The target is B5T-overexpressed gene protein.

Target sequence: MASPSKAVIVPGNGGGDVATHGWYGWVKKQLEQIPGFQCLAKNMPDPITARESIWLPFMETELQCDEKTIIIGHSSGAIAAMRYAEMHRVYAIVLVSAYTSDLGDENERASGYFSRPWQWEKIKANCPHIVQFGSADDPFLPWKEQQEVADRLEAKLYKFTDRGHFQNTEFHELISVVKSLLKVPA

Starting minibinder: SNMENLLRQLLRVHKDEARAVRLIHRARKTMSKADIRAVYEYMKGNGMLTYMEIRHFERYLAQ

Here is the predicted structure of the unmutated complex.
């Protein structure tokens, strides 16, 4: 099993500049301090709708997500990470604010991610380490959907009751998880 | 409720914005549409809301 060489942050849709929104820039800076480890975070094309036909190729070609990559996905980015892992081997996915449906929202429906069943077994077959952060008080995502992701993926779930949609500016628990994943023998 | 959770999230994120904090505290006490609209209009006008937050306010206020 290859050791991971990099992390990629895939942001939520509609959040603005990845360098300054929420915790993305902070996490990137922390992870870049790890010797021999890269962290990429780029502003995504199609930032409002986050269409899978645009985001998944971008993750492959521009972010070069591969079997040595930890994909850290937030909201729409978590959804993109899961669909990516259906088709590609990656070292790990770290899902923040993951969900399973279009939430009855026209924009979510238009993204394409929710037009077909989730291939849960393919994700698990392609991704040996699955971690999830979820908060029961998320104003946008029902807890039932967050729990469904954890159950179907057999994810290591970190459940909170006061983190909302994880728009915090520092995210120490995420750093601890990534560092723990780096200590796992290849 | 989803709106109560949204107001709590906004309070955490914008804790150093004195006027936003005052408006949010008032809206949390009353949960009236007038007070929630006041939060929405102030924070949207000052670029403090994400796309998802804007959509949730708009759906709530349109009911």
């Amino acid at each position: 099993m290859a050791s991971p060489s990099k992390a990629v942050i895939v942001p939520g849709n509609g959040g603005g500049d990845v360098a300054t929104h929420g915790w993305y820039g902070w996490v990137k800076k922390q992870l870049e301090q790890i010797p021999g480890f890269q962290c990429l975070a780029k502003n995504m094309p199609d930032p409002i709708t986050a269409r899978e036909s645009i985001w998944l190729p971008f993750m492959e070609t521009e972010l070069q997500c591969d079997e040595k990559t930890i994909i850290i996905g937030h909201s729409s980015g978590a959804i993109a990470a899961m669909r990516y892992a259906e088709m590609h081997r990656v070292y790990a996915i770290v899902l923040v604010s993951a969900y399973t449906s279009d939430l009855g929202d026209e924009n979510e429906r238009a993204s394409g991610y929710f037009s077909r069943p989730w291939q849960w077994e393919k994700i698990k077959a392609n991704c040996p380490h699955i971690v999830q952060f979820g908060s029961a008080d998320d104003p946008f995502l029902p807890w039932k959907e967050q729990q469904e992701v954890a159950d179907r993926l057999e994810a290591k779930l970190y459940k909170f009751t006061d983190r909302g949609h994880f728009q915090n500016t520092e995210f120490h628990e995420l750093i601890s998880v990534v560092k723990s994943l780096l200590k796992v023998p290849a | 409720s989803n709106m109560e959770n949204l107001l709590r999230q906004l309070l955490r994120v914008h804790k150093d914005e004195a006027r936003a904090v005052r408006l949010i505290h008032r809206a949390r006490k009353t949960m009236s549409k007038a007070d929630i609209r006041a939060v929405y209009e102030y924070m949207k006008g000052n670029g403090m809301l994400t796309y998802m937050e804007i959509r949730h306010f708009e759906r709530y206020l349109a009911q």

All structures and outcomes here are computed predictions, untested by experiment.

## Step 1: p.Met52Phe

Binder Met52, in helix 4, rests against target Phe140. Does p.Met52Phe help or hurt?

It hurts predicted binding and is dropped. The ring adds contacts with target Tyr99, Leu103, Glu108, Leu141 and His165, and new hydrogen bonds form elsewhere. However, binder Asn5 and Leu6 lose target Pro139, so accommodating the ring may unseat helix 1.

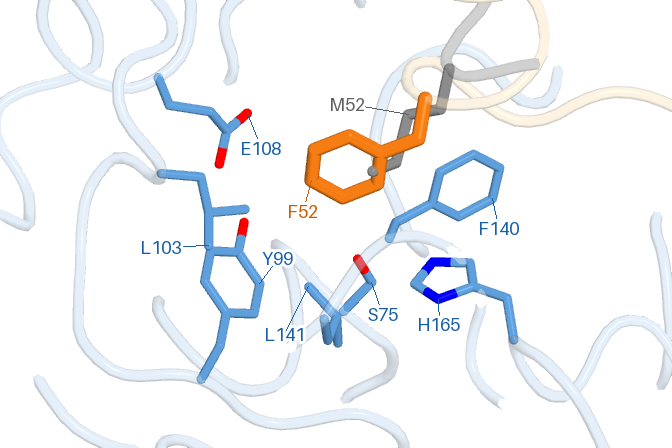
Binder p.Met52Phe (old side chain gray, new orange) among target residues (blue) including Tyr99, Leu103 and Phe140. Throughout, dashed lines are the polar contacts of just the one model drawn; the text goes by what most predictions agree on, which may be fewer bonds.

## Step 2: p.Arg22Glu

Binder Arg22, in helix 2, has no stable target contact. If your budget covers only improvements, does p.Arg22Glu qualify?

It doesn't; predicted binding falls sharply, and the binder cannot be placed reliably. Reversing the charge may disturb folding or long-range attraction.

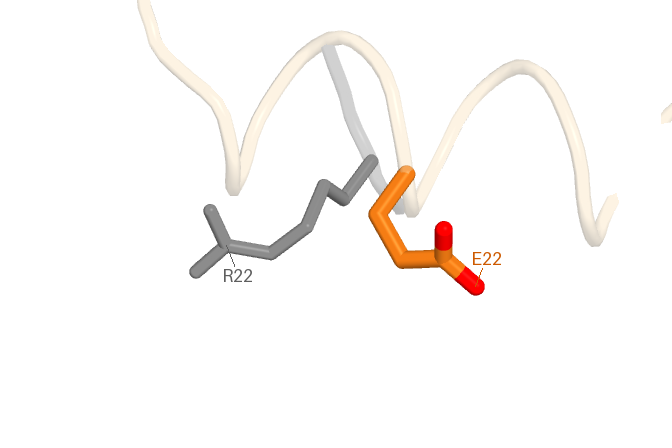
Binder p.Arg22Glu overlaid on the earlier pose, with no target residue nearby.

## Step 3: p.Arg19Glu and p.Gly45Ala

Binder Arg19 (helix 2) and Gly45 (helix 3) lack lasting target contacts. Which is predicted to bind more tightly, the variant with p.Arg19Glu and p.Gly45Ala or the best design so far?

The best design so far, by a wide margin. The variant finds no dependable position on the target, and this step alone cannot separate the mutations.

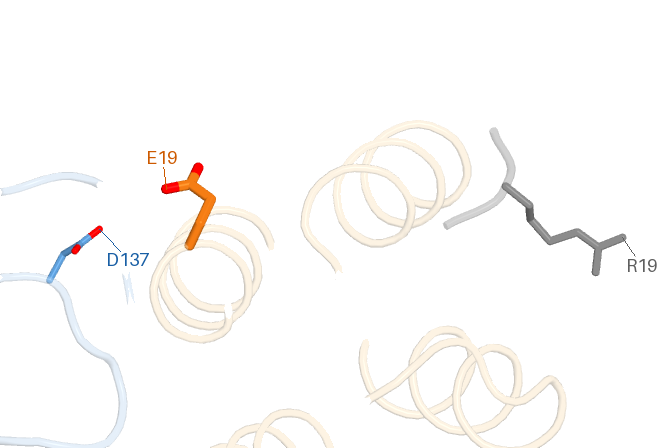
Binder p.Arg19Glu overlaid on the earlier pose, near target Asp137.

## Step 4: p.Gly45Ala

Binder Gly45 has no regular partner on the target. Does p.Gly45Ala alone help or hurt?

It helps predicted binding and is kept. Alanine makes no lasting contact either, but binder Tyr51 gains a backbone-to-backbone hydrogen bond with target Gly14. Alanine favors helices more than glycine does and may steady helix 3. This points to p.Arg19Glu as the problem in step 3.

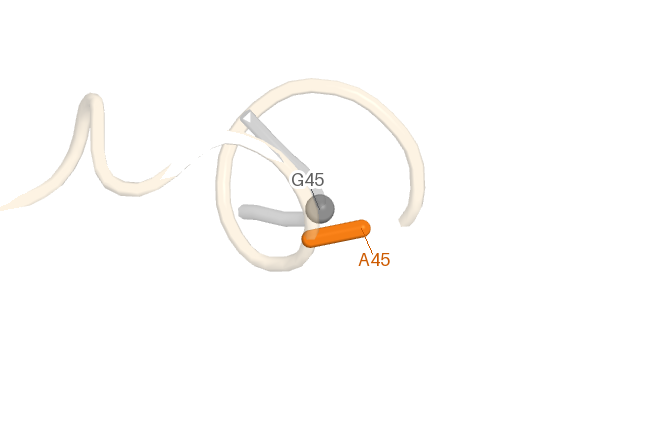
Binder p.Gly45Ala, with no target residue nearby.

## Step 5: p.Asn5Lys

Binder Asn5, in helix 1, lies against target Asp137 and Pro139. Does p.Asn5Lys qualify as an improvement?

It doesn't; predicted binding is about flat, so Asn5 stays. Lysine touches the same residues without forming a salt bridge, while binder Asn2 loses target Pro139.

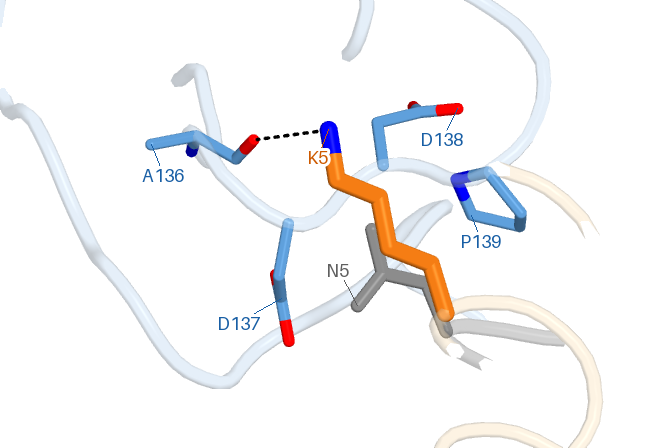
Binder p.Asn5Lys beside target Asp137, Asp138 and Pro139.

## Step 6: p.Tyr51Met and p.Arg55Ile

In helix 4, binder Tyr51 contacts target Gly14, Ile48 and Asn107, and binder Arg55 forms a salt bridge with target Asp105. Which should bind more tightly, the variant with p.Tyr51Met and p.Arg55Ile or the best design so far?

The best design so far has a large predicted lead. Binder Met51 retains only target Ile48, and binder Ile55 merely grazes target Asp105. Lost ring packing, backbone bonding and charge pairing could each contribute.

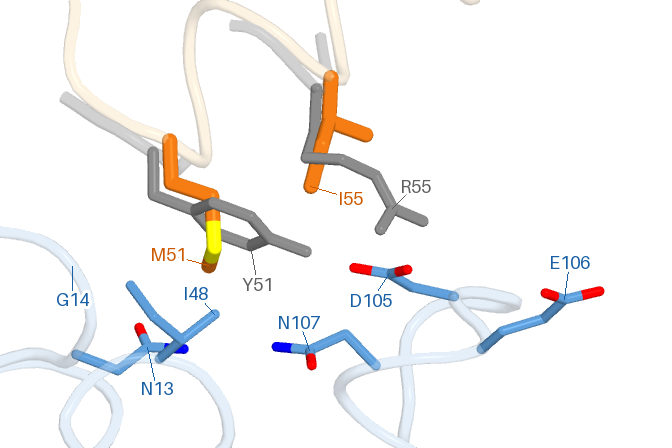
Binder p.Tyr51Met and p.Arg55Ile near target Gly14, Ile48, Asp105 and Asn107.

## Step 7: p.Arg12His

Binder Arg12, in helix 1, makes a salt bridge with target Asp137 and a hydrogen bond to the target's Asp162 backbone. Does p.Arg12His help or hurt?

It hurts predicted binding badly and is discarded. Both contacts vanish, probably because histidine is shorter and mostly uncharged.

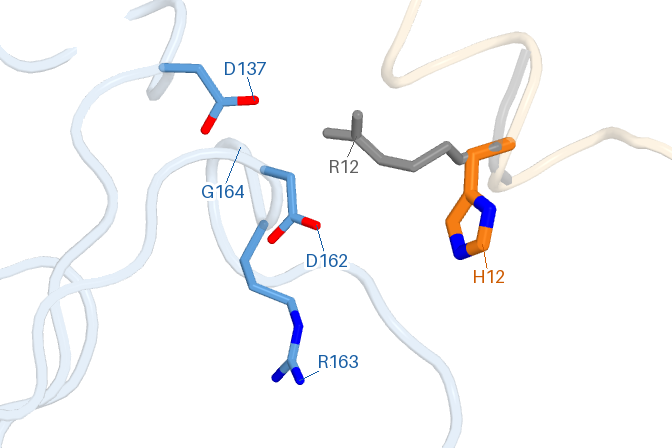
Binder p.Arg12His near target Asp137 and Asp162.

## Step 8: p.Glu17Asp and p.His56Phe

Binder Glu17, in a loop, has no persistent target contact, while binder His56, in helix 4, leans on target Phe140. Do p.Glu17Asp and p.His56Phe together earn a place in a budget reserved for improvements?

They do; predicted binding rises, and both carry forward. Binder Asp17 remains unengaged and Phe56 keeps the contact, although Arg12 loses its salt bridge. A less polar ring may suit target Phe140 better, but neither mutation is tested alone.

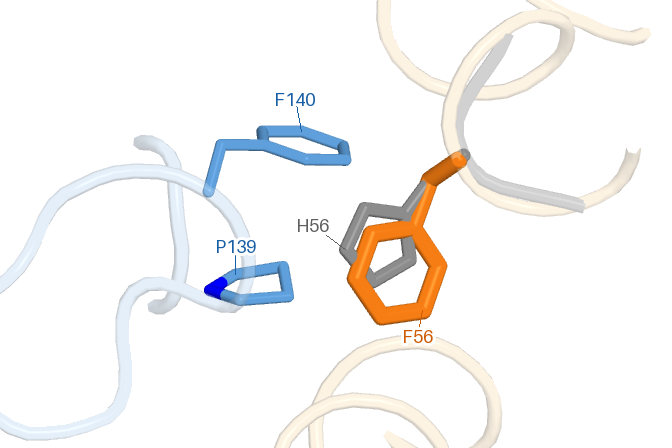
Binder p.His56Phe beside target Pro139 and Phe140.

## Step 9: p.Leu6Ile

Binder Leu6, in helix 1, sits against target Pro139. Compare p.Leu6Ile with the best design so far: which has the tighter predicted binding?

The best design so far, by a long way. Isoleucine adds target Phe140, but binder Tyr51 loses packing against target Gly14. Branching near the backbone may fit this helix poorly; the contacts hardly explain so large a drop.

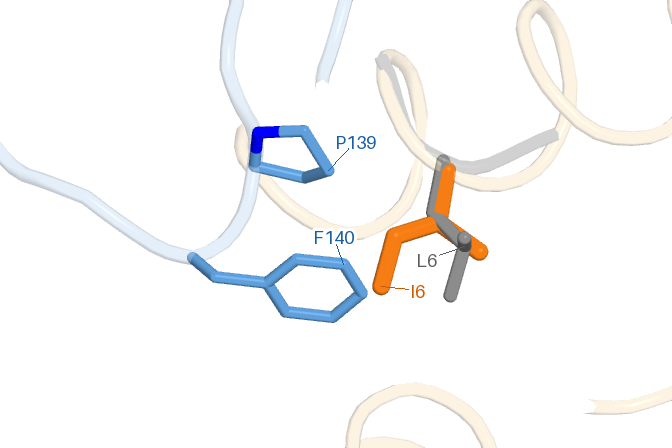
Binder p.Leu6Ile near target Pro139 and Phe140.

## Step 10: p.Phe56Ile

Binder Phe56 meets target Phe140. Does p.Phe56Ile help or hurt?

It greatly weakens predicted binding, so Phe56 stays. Isoleucine touches both target Pro139 and Phe140, but binder Tyr51 loses its backbone bond to target Gly14. A flat ring may seat helix 4 better.

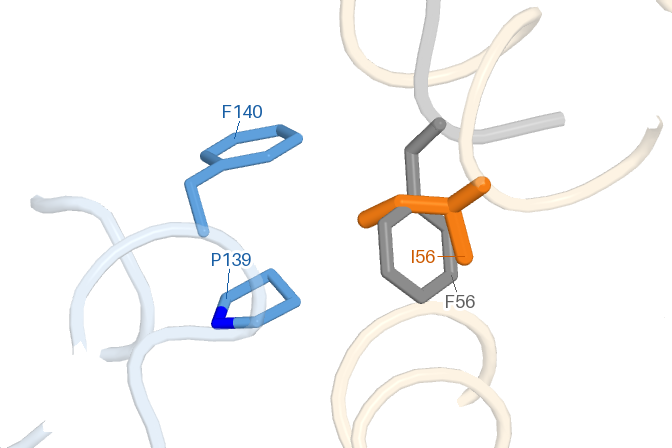
Binder p.Phe56Ile beside target Pro139 and Phe140.

## Step 11: p.Glu53Asp and p.Phe56Leu

Binder Glu53 and Phe56, both in helix 4, touch target Phe140. If only gains merit funding, does p.Glu53Asp with p.Phe56Leu qualify?

It doesn't; predicted binding goes down. Binder Asp53 only brushes target Phe140, binder Leu56 contacts target Pro139 and Phe140, and the bond to target Gly14 disappears again. Losing the ring may matter, though either mutation could be responsible.

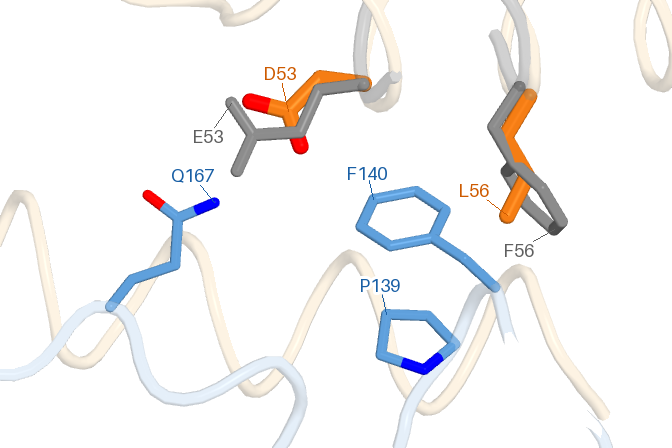
Binder p.Glu53Asp and p.Phe56Leu near target Pro139, Phe140 and Gln167.

## Step 12: p.Leu6Phe

Binder Leu6 still contacts target Pro139. Which is expected to bind more tightly, p.Leu6Phe or the best design so far?

The best design so far. The ring adds target Phe140, and hydrogen bonds form elsewhere to target Gln167, but binder Asn5 loses target Pro139 and its bond to the target's Asp137 backbone. As in step 9, leucine's shape seems to matter more than extra contact.

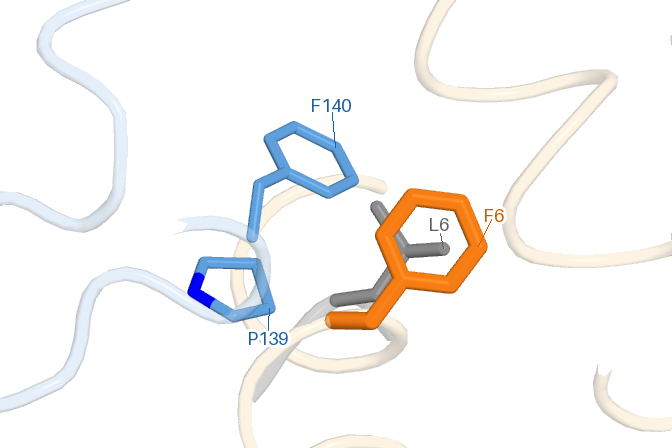
Binder p.Leu6Phe near target Pro139 and Phe140.

## Step 13: p.Glu53Ile

Binder Glu53 lies against target Phe140. Does p.Glu53Ile help or hurt?

It hurts predicted binding severely and is dropped. Isoleucine touches the same residue, so the contacts leave this unexplained.

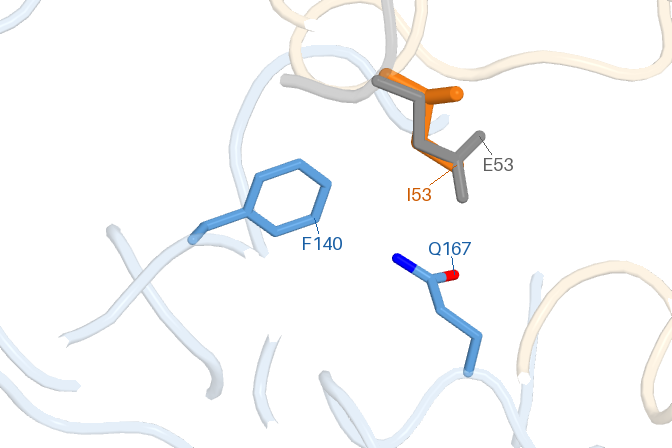
Binder p.Glu53Ile beside target Phe140 and Gln167.

## Step 14: p.Tyr51Phe and p.Glu53Ala

Binder Tyr51 contacts target Gly14, Ile48 and Asn107, while binder Glu53 meets target Phe140. Does p.Tyr51Phe with p.Glu53Ala qualify as a gain worth paying for?

It doesn't; predicted binding is roughly unchanged, and neither is kept. Binder Phe51 loses packing against target Gly14 but preserves the backbone bond and other contacts. Binder Ala53 still reaches target Phe140. Neither the hydroxyl nor the acid appears essential, unless opposing effects cancel.

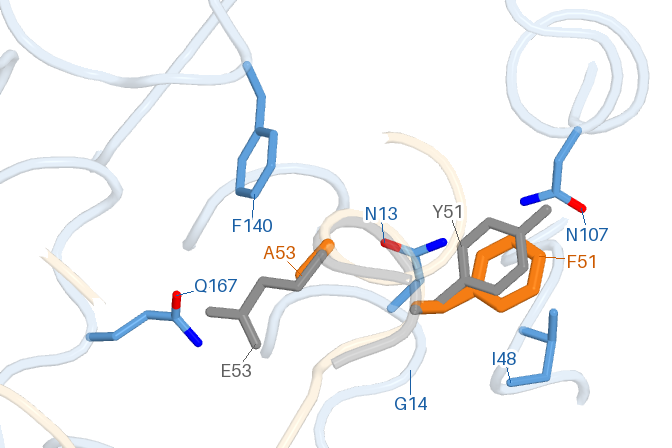
Binder p.Tyr51Phe and p.Glu53Ala near target Gly14, Ile48, Asn107 and Phe140.

## Step 15: p.Gln9Ala

Binder Gln9, in helix 1, hydrogen-bonds to the target's His165 backbone and touches target Gln167. Which has stronger modelled binding, p.Gln9Ala or the best design so far?

The best design so far, by a large margin. Alanine loses both contacts, presumably for lack of reach and an amide group.

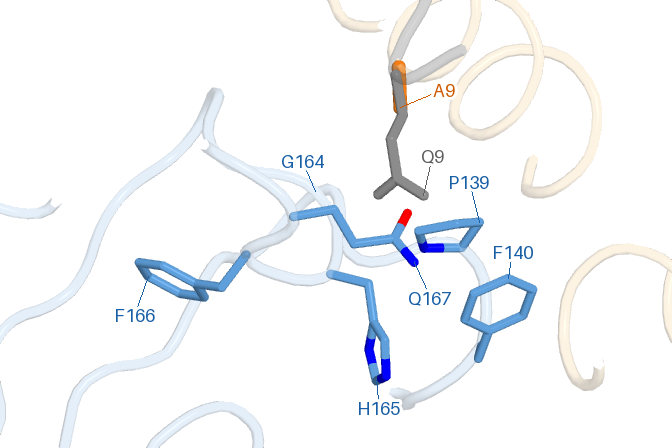
Binder p.Gln9Ala near target His165 and Gln167.

## Step 16: p.Thr50Asn

Binder Thr50, in a loop, skims target Gly14, Gly15, His21 and Gln167. Does p.Thr50Asn help or hurt?

It sharply lowers predicted binding, so Thr50 stays. Asparagine grazes only target Gly14 and Gln167, and binder Tyr51 loses its backbone bond. Threonine may shape the loop to position that neighbor.

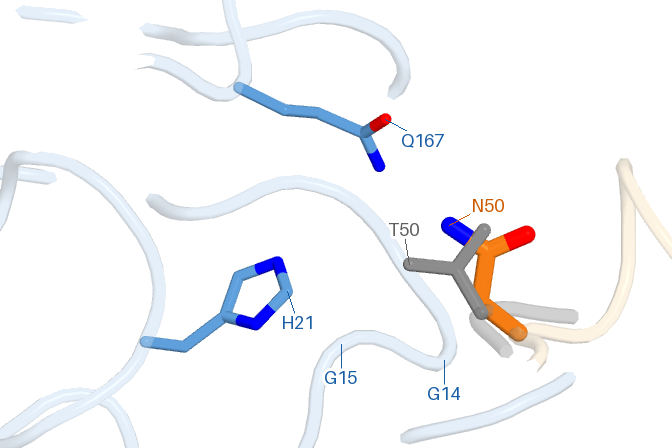
Binder p.Thr50Asn near target Gly14, Gly15, His21 and Gln167.

## Step 17: p.Met52Trp

Binder Met52 now touches target Phe140 and His165. With a budget for improvements only, does p.Met52Trp qualify?

It qualifies; predicted binding goes up, and it is kept. Tryptophan nestles among target Asn13, Tyr99, Leu103, Glu108, Phe140 and Leu141, hydrogen-bonding to Asn13. Binder Arg12 regains its salt bridge, while Glu53 loses its contact. Phenylalanine reaches much the same pocket in step 1, on an earlier design, so the indole's shape and hydrogen bond may make the difference.

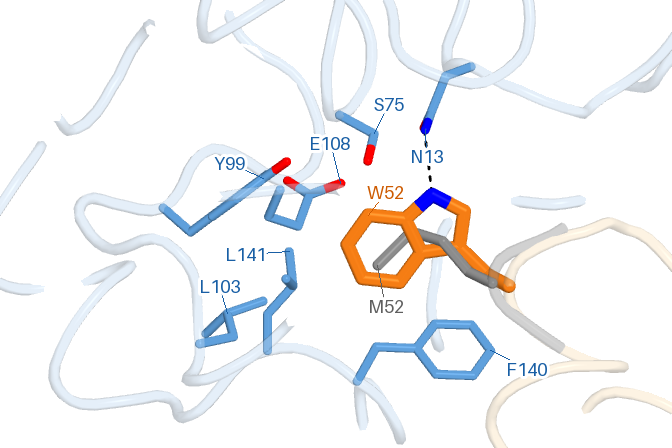
Binder p.Met52Trp among target residues including Asn13, Tyr99, Leu103 and Phe140.

## What the predictions favor

The best design overall carries p.Glu17Asp, p.Gly45Ala, p.Met52Trp and p.His56Phe. Its interface is confidently modelled, and its predicted binding is far better than the starting design's.

Final sequence: SNMENLLRQLLRVHKDDARAVRLIHRARKTMSKADIRAVYEYMKANGMLTYWEIRFFERYLAQ

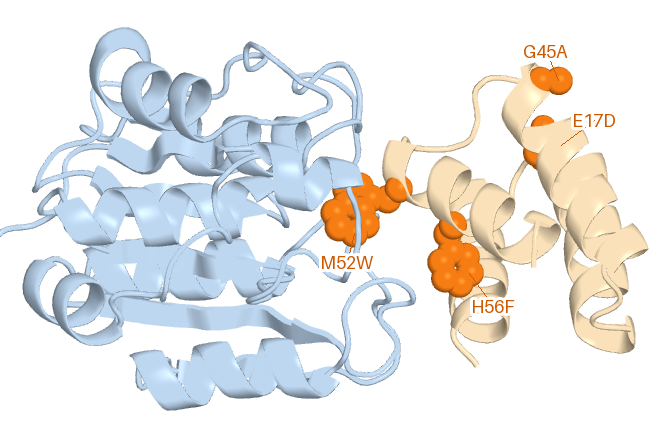
The final complex, with the target pale blue, the binder pale orange and the mutated side chains as orange spheres.

On binder helix 4, the predictions favor Trp52 in the largely hydrophobic pocket, Phe56 against target Phe140, and an aromatic residue at 51 whose backbone bonds to target Gly14. Binder Arg55 and Arg59 pair with target Asp105, though neither is tested alone.

On binder helix 1, they favor Leu6 against target Pro139, and the long polar side chains of Gln9 and Arg12, which reach the target backbone at His165 and Asp162. Binder Ala45 and Thr50 appear to support the interface indirectly.

They disfavor shortening binder residues 9 or 12, replacing Arg22 (and probably Arg19) with glutamate, and placing isoleucine at 6, 53 or 56 or phenylalanine at 6 or 52. Extra contacts are no guarantee of better predicted binding, especially when existing ones are lost.